# Fitting a nanobody to a DNA repair methyltransferase

A loop proline, offering its nonpolar ring beside a cluster of acidic side chains, marks this site on methylated-DNA--protein-cysteine methyltransferase from Alphaproteobacteria. All structures and outcomes here are computed predictions, plausible but untested by experiment.

Target sequence: MPQLSLHSPLGPITLSEEEGKIISLDWGWGRDQTETPLLCQAREWLDNWFDDPLAVGAFPFQLDPYGTAYQKKIWAALQEIPVGETTTYGELAKKIGGSPQSVGQAVGRNPIPILIPCHRVVGASSLGGYSGDGGVDDKAWLLRLEGAKFPYHT

Starting nanobody: EVQLVESGGRLVRTGGSLRLSCAASGFTFSSYAMGWFRQAPGKEREVVAAISLSGNATWHADSVKGRFTISRDNAKNTVYLQMNSLKPEDTAVYYCAAGNIRRLLTGGGDYWGQGTQVTVSS

Co-folded model of the target and the binder:
């Protein structure tokens, strides 16, 4: 399974590919480094995204996250949230037919953070959680980079 | 002609504070991420802090996190480094640079200033 690591403002991250699709984005520097055309282009896209998320278009490569049908439904809905916008766990639950708690669990198990923008889902009066290495601080950072307005909790 | 001009470096005591400025001209400042770098004698140049185009998001090296703060004023084409709780190991020539965020974080940049000396005495 090819993987490739890159530096980011949130620390090192590692992309993994299978059968021409991105399957995961993990925090930390990976043990293996393979410069496939897909991984190199995805790294370049992320470099540009971290410079200015509003100047890049949608991620142009295929994502194939492993998960349950319910998880995949939620992750697909996350991909519809534009840069600089947010939704709440409650609104997402209403849209897809679930509870805020079950939606939150699925959002927290997102295997491809940033590219599947789980950071754009917030609580009604707080940021909520984030699975990244820096937790809520990383979520706030991503939302600030995107110019989003959000409730802030320390 | 692209110019980045650092100012504000001087001698300070341990525990003191300084604010560095970097005035930019000759390019579209708001289209570049900005960074502060430092190079101590006999050491490699290292990135200290970086800031996004809009100024909304920042990065700081672990060695300065909580003590240094990068900021920018796009109306004045200026990037700043507020340095608090200074230590002797902060002694270095400080450079500002313009580039994209990944290049800055890996030690590169498209445009560089001449540097300003910061010396922290015990």
């Amino acid at each position: 399974m090819p993987q490739l690591s890159l530096h980011s403002p949130l620390g090192p991250i590692t992309l993994s590919e299978e059968e021409g699709k991105i399957i995961s984005l993990d925090w930390g520097w990976g043990r293996d480094q393979t410069e496939t055309p897909l991984l190199c282009q995805a790294r370049e896209w992320l470099d540009n995204w971290f410079d200015d998320p509003l100047a890049v278009g949608a991620f142009p490569f295929q994502l194939d996250p492993y998960g349950t049908a319910y998880q995949k439904k939620i992750w697909a809905a996350l991909q519809e949230i534009p840069v600089g916008e947010t939704t709440t766990y409650g609104e997402l639950a209403k849209k897809i037919g679930g509870s805020p708690q079950s939606v939150g669990q699925a959002v927290g198990r997102n295997p491809i953070p940033i590219l599947i923008p789980c950071h754009r889902v917030v609580g009604a009066s707080s940021l909520g959680g984030y699975s990244g290495d820096g937790g809520v601080d990383d979520k706030a950072w991503l939302l600030r980079l995107e110019g989003a307005k959000f409730p802030y909790h320390t | 002609e692209v110019q980045l001009v650092e100012s504000g470096g001087r001698l300070v005591r341990t525990g003191g504070s300084l604010r560095l400025s970097c005035a930019a001209s000759g390019f579209t400042f708001s289209s570049y991420a900005m960074g502060w770098f430092r190079q101590a004698p006999g050491k490699e140049r290292e990135v200290v802090a970086a800031i996004s185009l809009s100024g909304n998001a920042t990065w700081h090296a672990d060695s300065v996190k909580g003590r240094f703060t990068i900021s920018r004023d796009n109306a004045k084409n200026t990037v700043y480094l507020q340095m608090n709780s200074l230590k002797p190991e902060d002694t270095a020539v400080y450079y500002c640079a313009a580039g994209n965020i990944r290049r800055l974080l890996t030690g590169g940049g498209d445009y560089w200033g001449q540097g300003t000396q910061v010396t922290v005495s015990s």

Residues are numbered sequentially along each chain, not by an antibody scheme. Every substitution is made in the nanobody, on the best design so far, called the baseline.

## 1. I101→Y

In CDR3, I101 rests against the target's P9 and F50 and makes a backbone hydrogen bond to its D51. How does tyrosine fare here?

The variant ranks lower, and the starting design remains the baseline. No reliable pose emerges, but the larger ring may be too bulky for this spot.

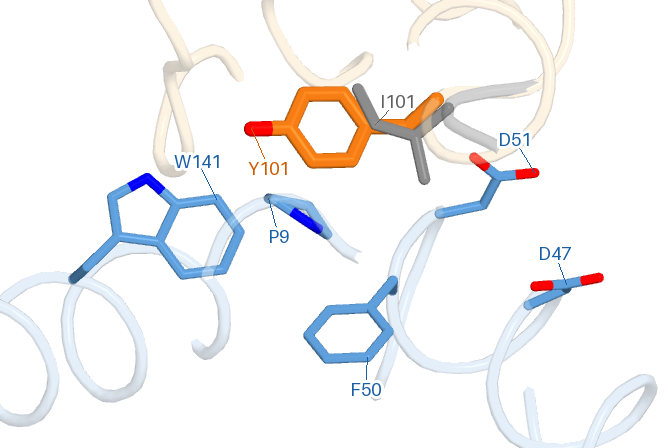
I101→Y laid onto the earlier pose, with the old side chain gray, the new one orange, and target residues including P9, F50 and D51 blue. The close-ups each come from a single predicted structure, whose polar contacts are dashed; only those that persist from model to model count as bonds in the text.

## 2. S52→T

S52, in CDR2, only grazes the target's L145. What does threonine's extra methyl group do?

Predicted affinity is far higher, and T52 enters the baseline. It sits against the target's L145, probably adding nonpolar contact while keeping a hydroxyl. Elsewhere, the binder's N100 loses its close contact with the target's D51.

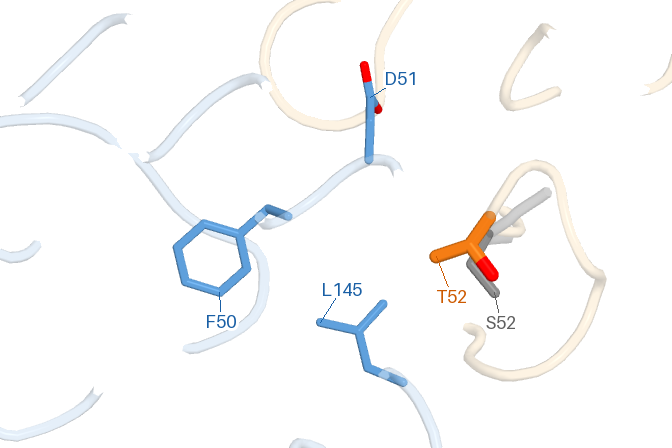
S52→T beside target residues F50, D51 and L145.

## 3. I101→V

I101 now lies against the target's P9, F50 and D51, with its backbone hydrogen bond intact. What if it is shortened to valine?

The ranking hardly moves, so I101 stays. Valine gives up F50 but keeps the other contacts, which suggests that touching F50 is not essential.

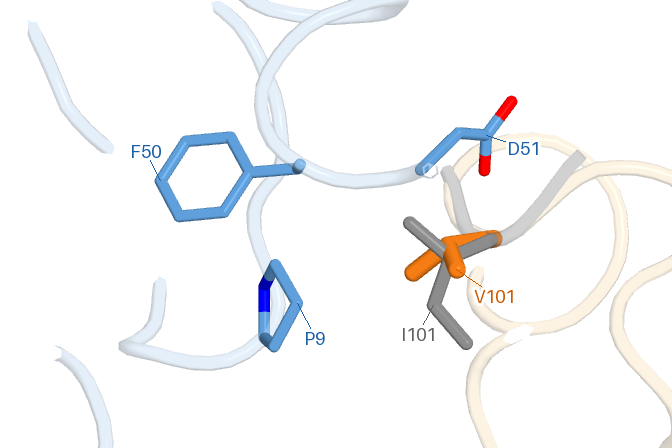
I101→V with target residues P9, F50 and D51.

## 4. N56→L

In the baseline, CDR2's N56 leans on the target's L145. How does leucine compare?

It underperforms in silico and is set aside. L56 merely brushes the target's R144, L145 and G147, so its shape may fit less closely than the flat amide.

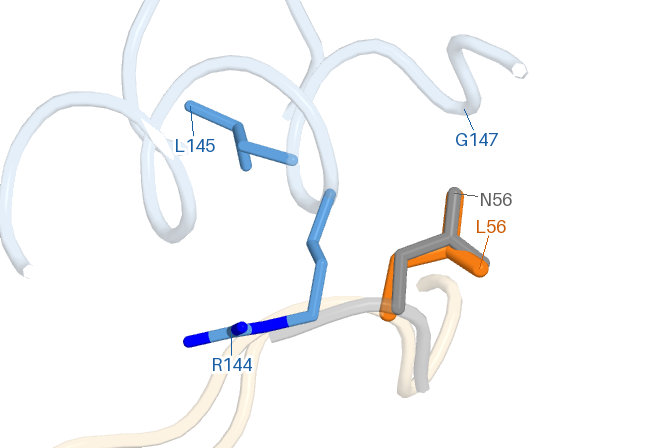
N56→L near target residues R144, L145 and G147.

## 5. T52→D and L105→V

T52 meets the target's L145, while L105 in CDR3 meets its P9. What follows from aspartate at the first position and valine at the second?

The pair ranks far lower and is dropped. With no dependable pose, the cause is uncertain: a charge beside nonpolar L145 or a shorter reach toward P9 could each be responsible.

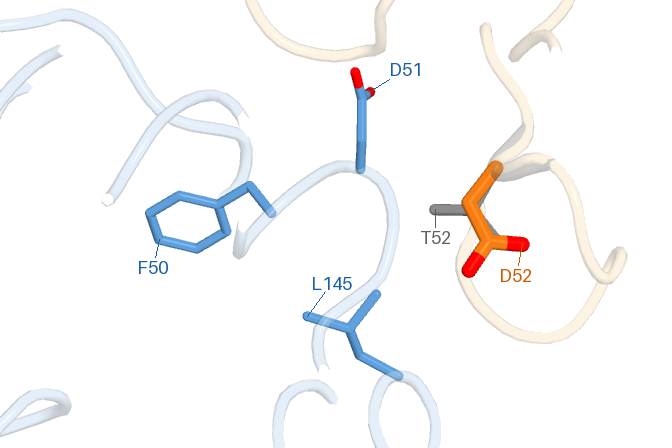
T52→D laid onto the earlier pose, with target residues F50, D51 and L145.

## 6. N56→W and W59→I

N56 touches the target's L145, and W59, also in CDR2, lies against its P9. What happens when the first grows to tryptophan and the second shrinks to isoleucine?

Together they are predicted to weaken binding greatly, and the baseline holds. The complex cannot be modelled with confidence. Crowding at 56 is possible, as is the loss of a favorable pairing between an aromatic ring and proline.

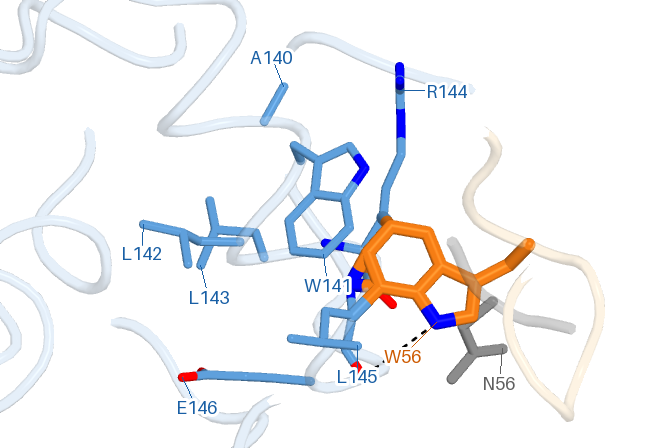
N56→W with target residues including W141, R144 and L145.

## 7. N100→D

N100, in CDR3, makes only glancing contact with the target's D51. Does exchanging its amide for a carboxylate matter?

Predicted affinity is much lower, so N100 stays. D100 touches D51 just as lightly, and the likely cost is repulsion between neighboring negative charges.

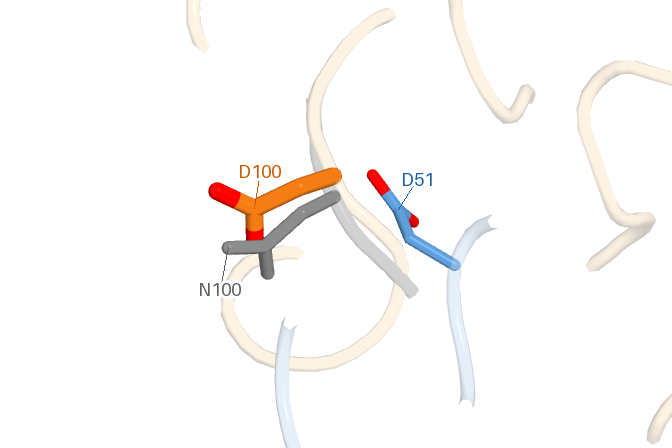
N100→D beside target residue D51.

## 8. N56→E and L105→Y

N56 and L105 rest on the target's L145 and P9, respectively. How do glutamate and tyrosine serve in their places?

This variant underperforms by a wide margin in silico, and neither substitution is kept. Its placement is uncertain, leaving both the added charge and the added bulk as possible causes.

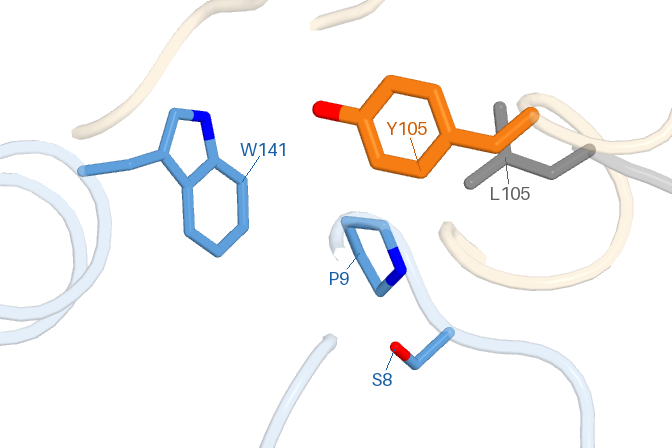
L105→Y with target residues S8, P9 and W141.

## 9. N56→S

Serine is polar like N56, but smaller. What does it do to a position that leans on the target's L145?

The design ranks far below the baseline, which stands. S56 forms a hydrogen bond to the backbone of L145, but the binder's T52 loses its fit against that leucine, and its I101 leaves the target's F50. The new bond apparently cannot offset a looser interface.

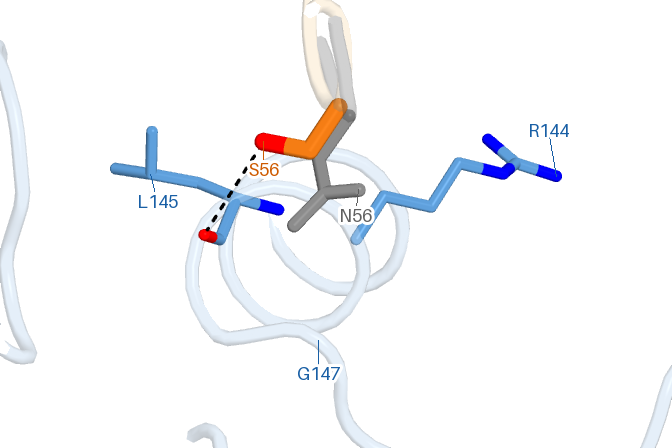
N56→S near target residues R144, L145 and G147.

## 10. L53→K and L105→F

L53, in CDR2, contacts the target's D52, and L105 contacts its P9. What comes of placing lysine by the acid and phenylalanine by the proline?

Predicted affinity falls sharply, and both leucines remain. K53 lies against D52 without forming a salt bridge, while F105 touches the target's S8 and P9. These contacts do not explain the drop.

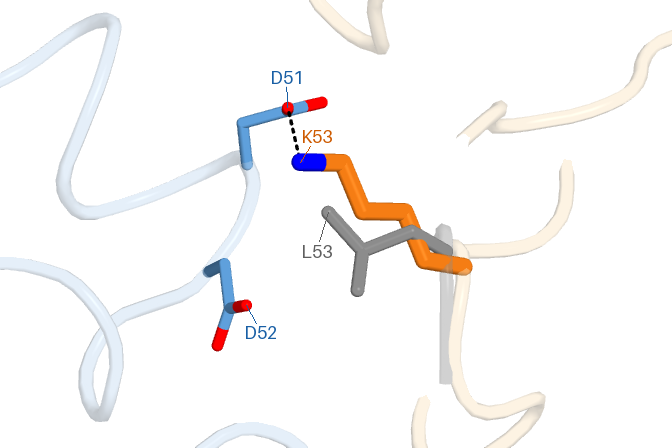
L53→K beside target residues D51 and D52.

## 11. N56→D

Aspartate has nearly the shape of N56, which sits against the target's L145. Are the two interchangeable?

Aspartate is predicted to weaken binding severely and is not adopted. There is no trustworthy pose, but the similar shape points to the negative charge, or the missing hydrogen bond donor, as the likely cause.

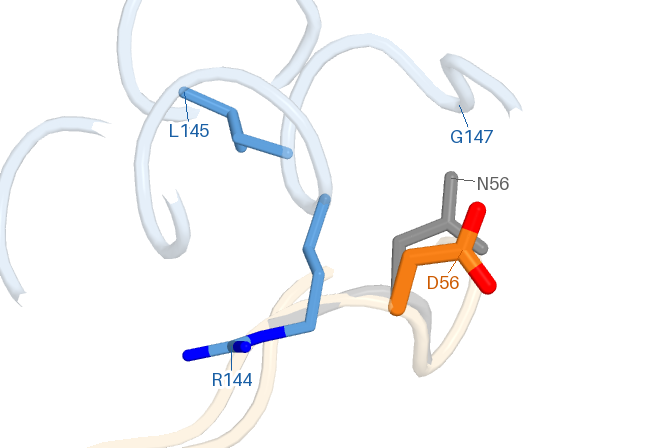
N56→D laid onto the earlier pose, with target residues R144, L145 and G147.

## 12. L53→K and N56→A

L53 touches the target's D52, and N56 its L145. How does the design respond to lysine and alanine here?

It ranks much lower, leaving the baseline unchanged. K53 still meets D52, A56 only skims the target's R144, and the binder's T52 loses its hold on L145. As with serine, a small residue at 56 may loosen this region, though lysine could share the blame.

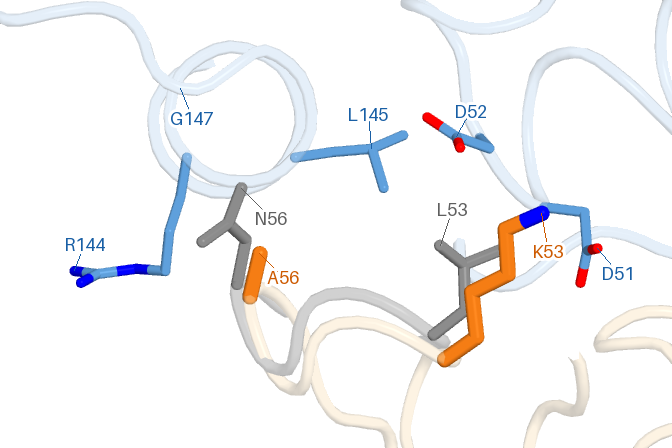
L53→K and N56→A with target residues D51, D52, R144, L145 and G147.

## 13. N100→V

N100 scarcely reaches the target's D51. What does a branched, nonpolar side chain change?

Valine heavily underperforms in silico and is discarded. It presses more closely on D51, perhaps shielding the carboxylate from water without offering a hydrogen bond in return.

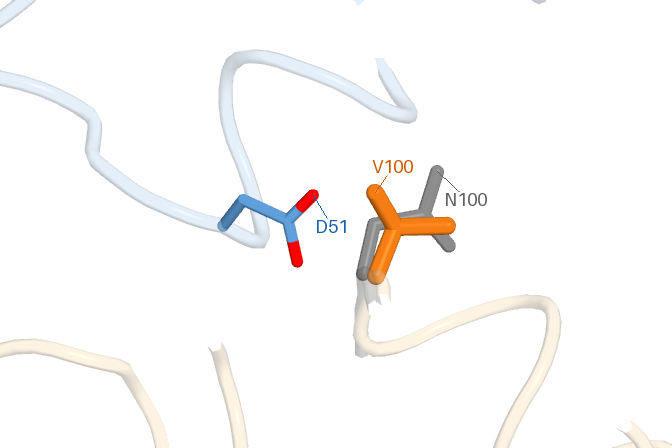
N100→V beside target residue D51.

## 14. N100→R

Arginine is longer than N100 and positively charged. How does it alter that faint contact with the target's D51?

Predicted affinity is higher, and R100 joins the baseline. It forms salt bridges with the target's E44 and D51 and a hydrogen bond to its N48. An acidic patch that prefers donors and positive charge would also account for the aspartate and valine results.

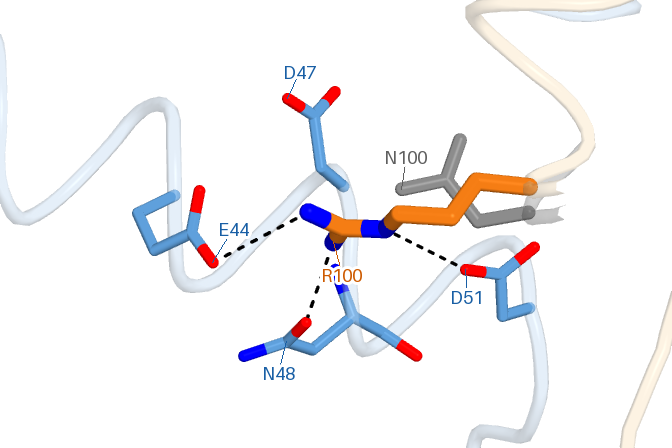
N100→R with target residues E44, D47, N48 and D51.

## 15. T58→V and I101→L

T58, in CDR2, makes a backbone hydrogen bond to the target's W141. I101 contacts the target's P9, F50 and D51, with a backbone hydrogen bond to D51. What do valine and leucine, each close in size to the residue it replaces, bring?

The pair outperforms the baseline in silico, and both are kept. The two backbone bonds persist, and L101 rests on P9 and F50, though no longer against D51. The contacts offer no clear reason for the gain, and neither substitution can be credited alone.

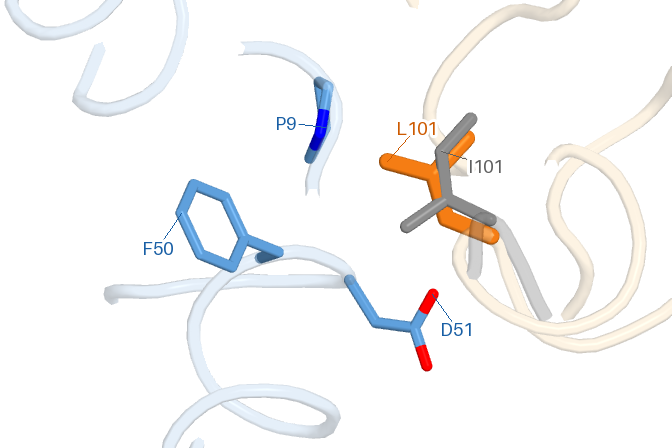
I101→L with target residues P9, F50 and D51.

## What the target wants from a binder

The best design carries S52→T, T58→V, N100→R and I101→L. It ranks far higher than the start, and its interface is predicted with confidence.

Final nanobody: EVQLVESGGRLVRTGGSLRLSCAASGFTFSSYAMGWFRQAPGKEREVVAAITLSGNAVWHADSVKGRFTISRDNAKNTVYLQMNSLKPEDTAVYYCAAGRLRRLLTGGGDYWGQGTQVTVSS

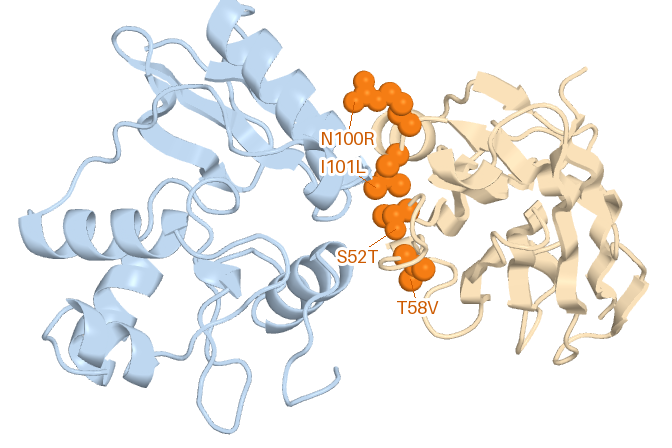
The whole final complex, with the target pale blue, the binder pale orange, and side chains that differ from the start as orange spheres.

Around the target's P9, the predictions favor nonpolar side chains: the binder's W59, L101 and L105. Position 101 suits a branched aliphatic residue better than tyrosine. Positions 59 and 105 change only in pairs, so their individual needs are less certain.

At the target's L145, they favor threonine at binder position 52 and asparagine at 56, where leucine, serine and aspartate each rank lower. The binder's A57 and the backbone bond at 58 extend this contact to the target's W141.

Facing the acidic patch, they favor long, positive side chains, with the binder's R100 bridging the target's E44 and D51, and its R102 pairing with the target's D47. They disfavor aspartate or valine at 100. Nearness to an acid is not reason enough to add positive charge, however: both paired variants with lysine at binder position 53 form no salt bridge there and have far lower predicted affinity.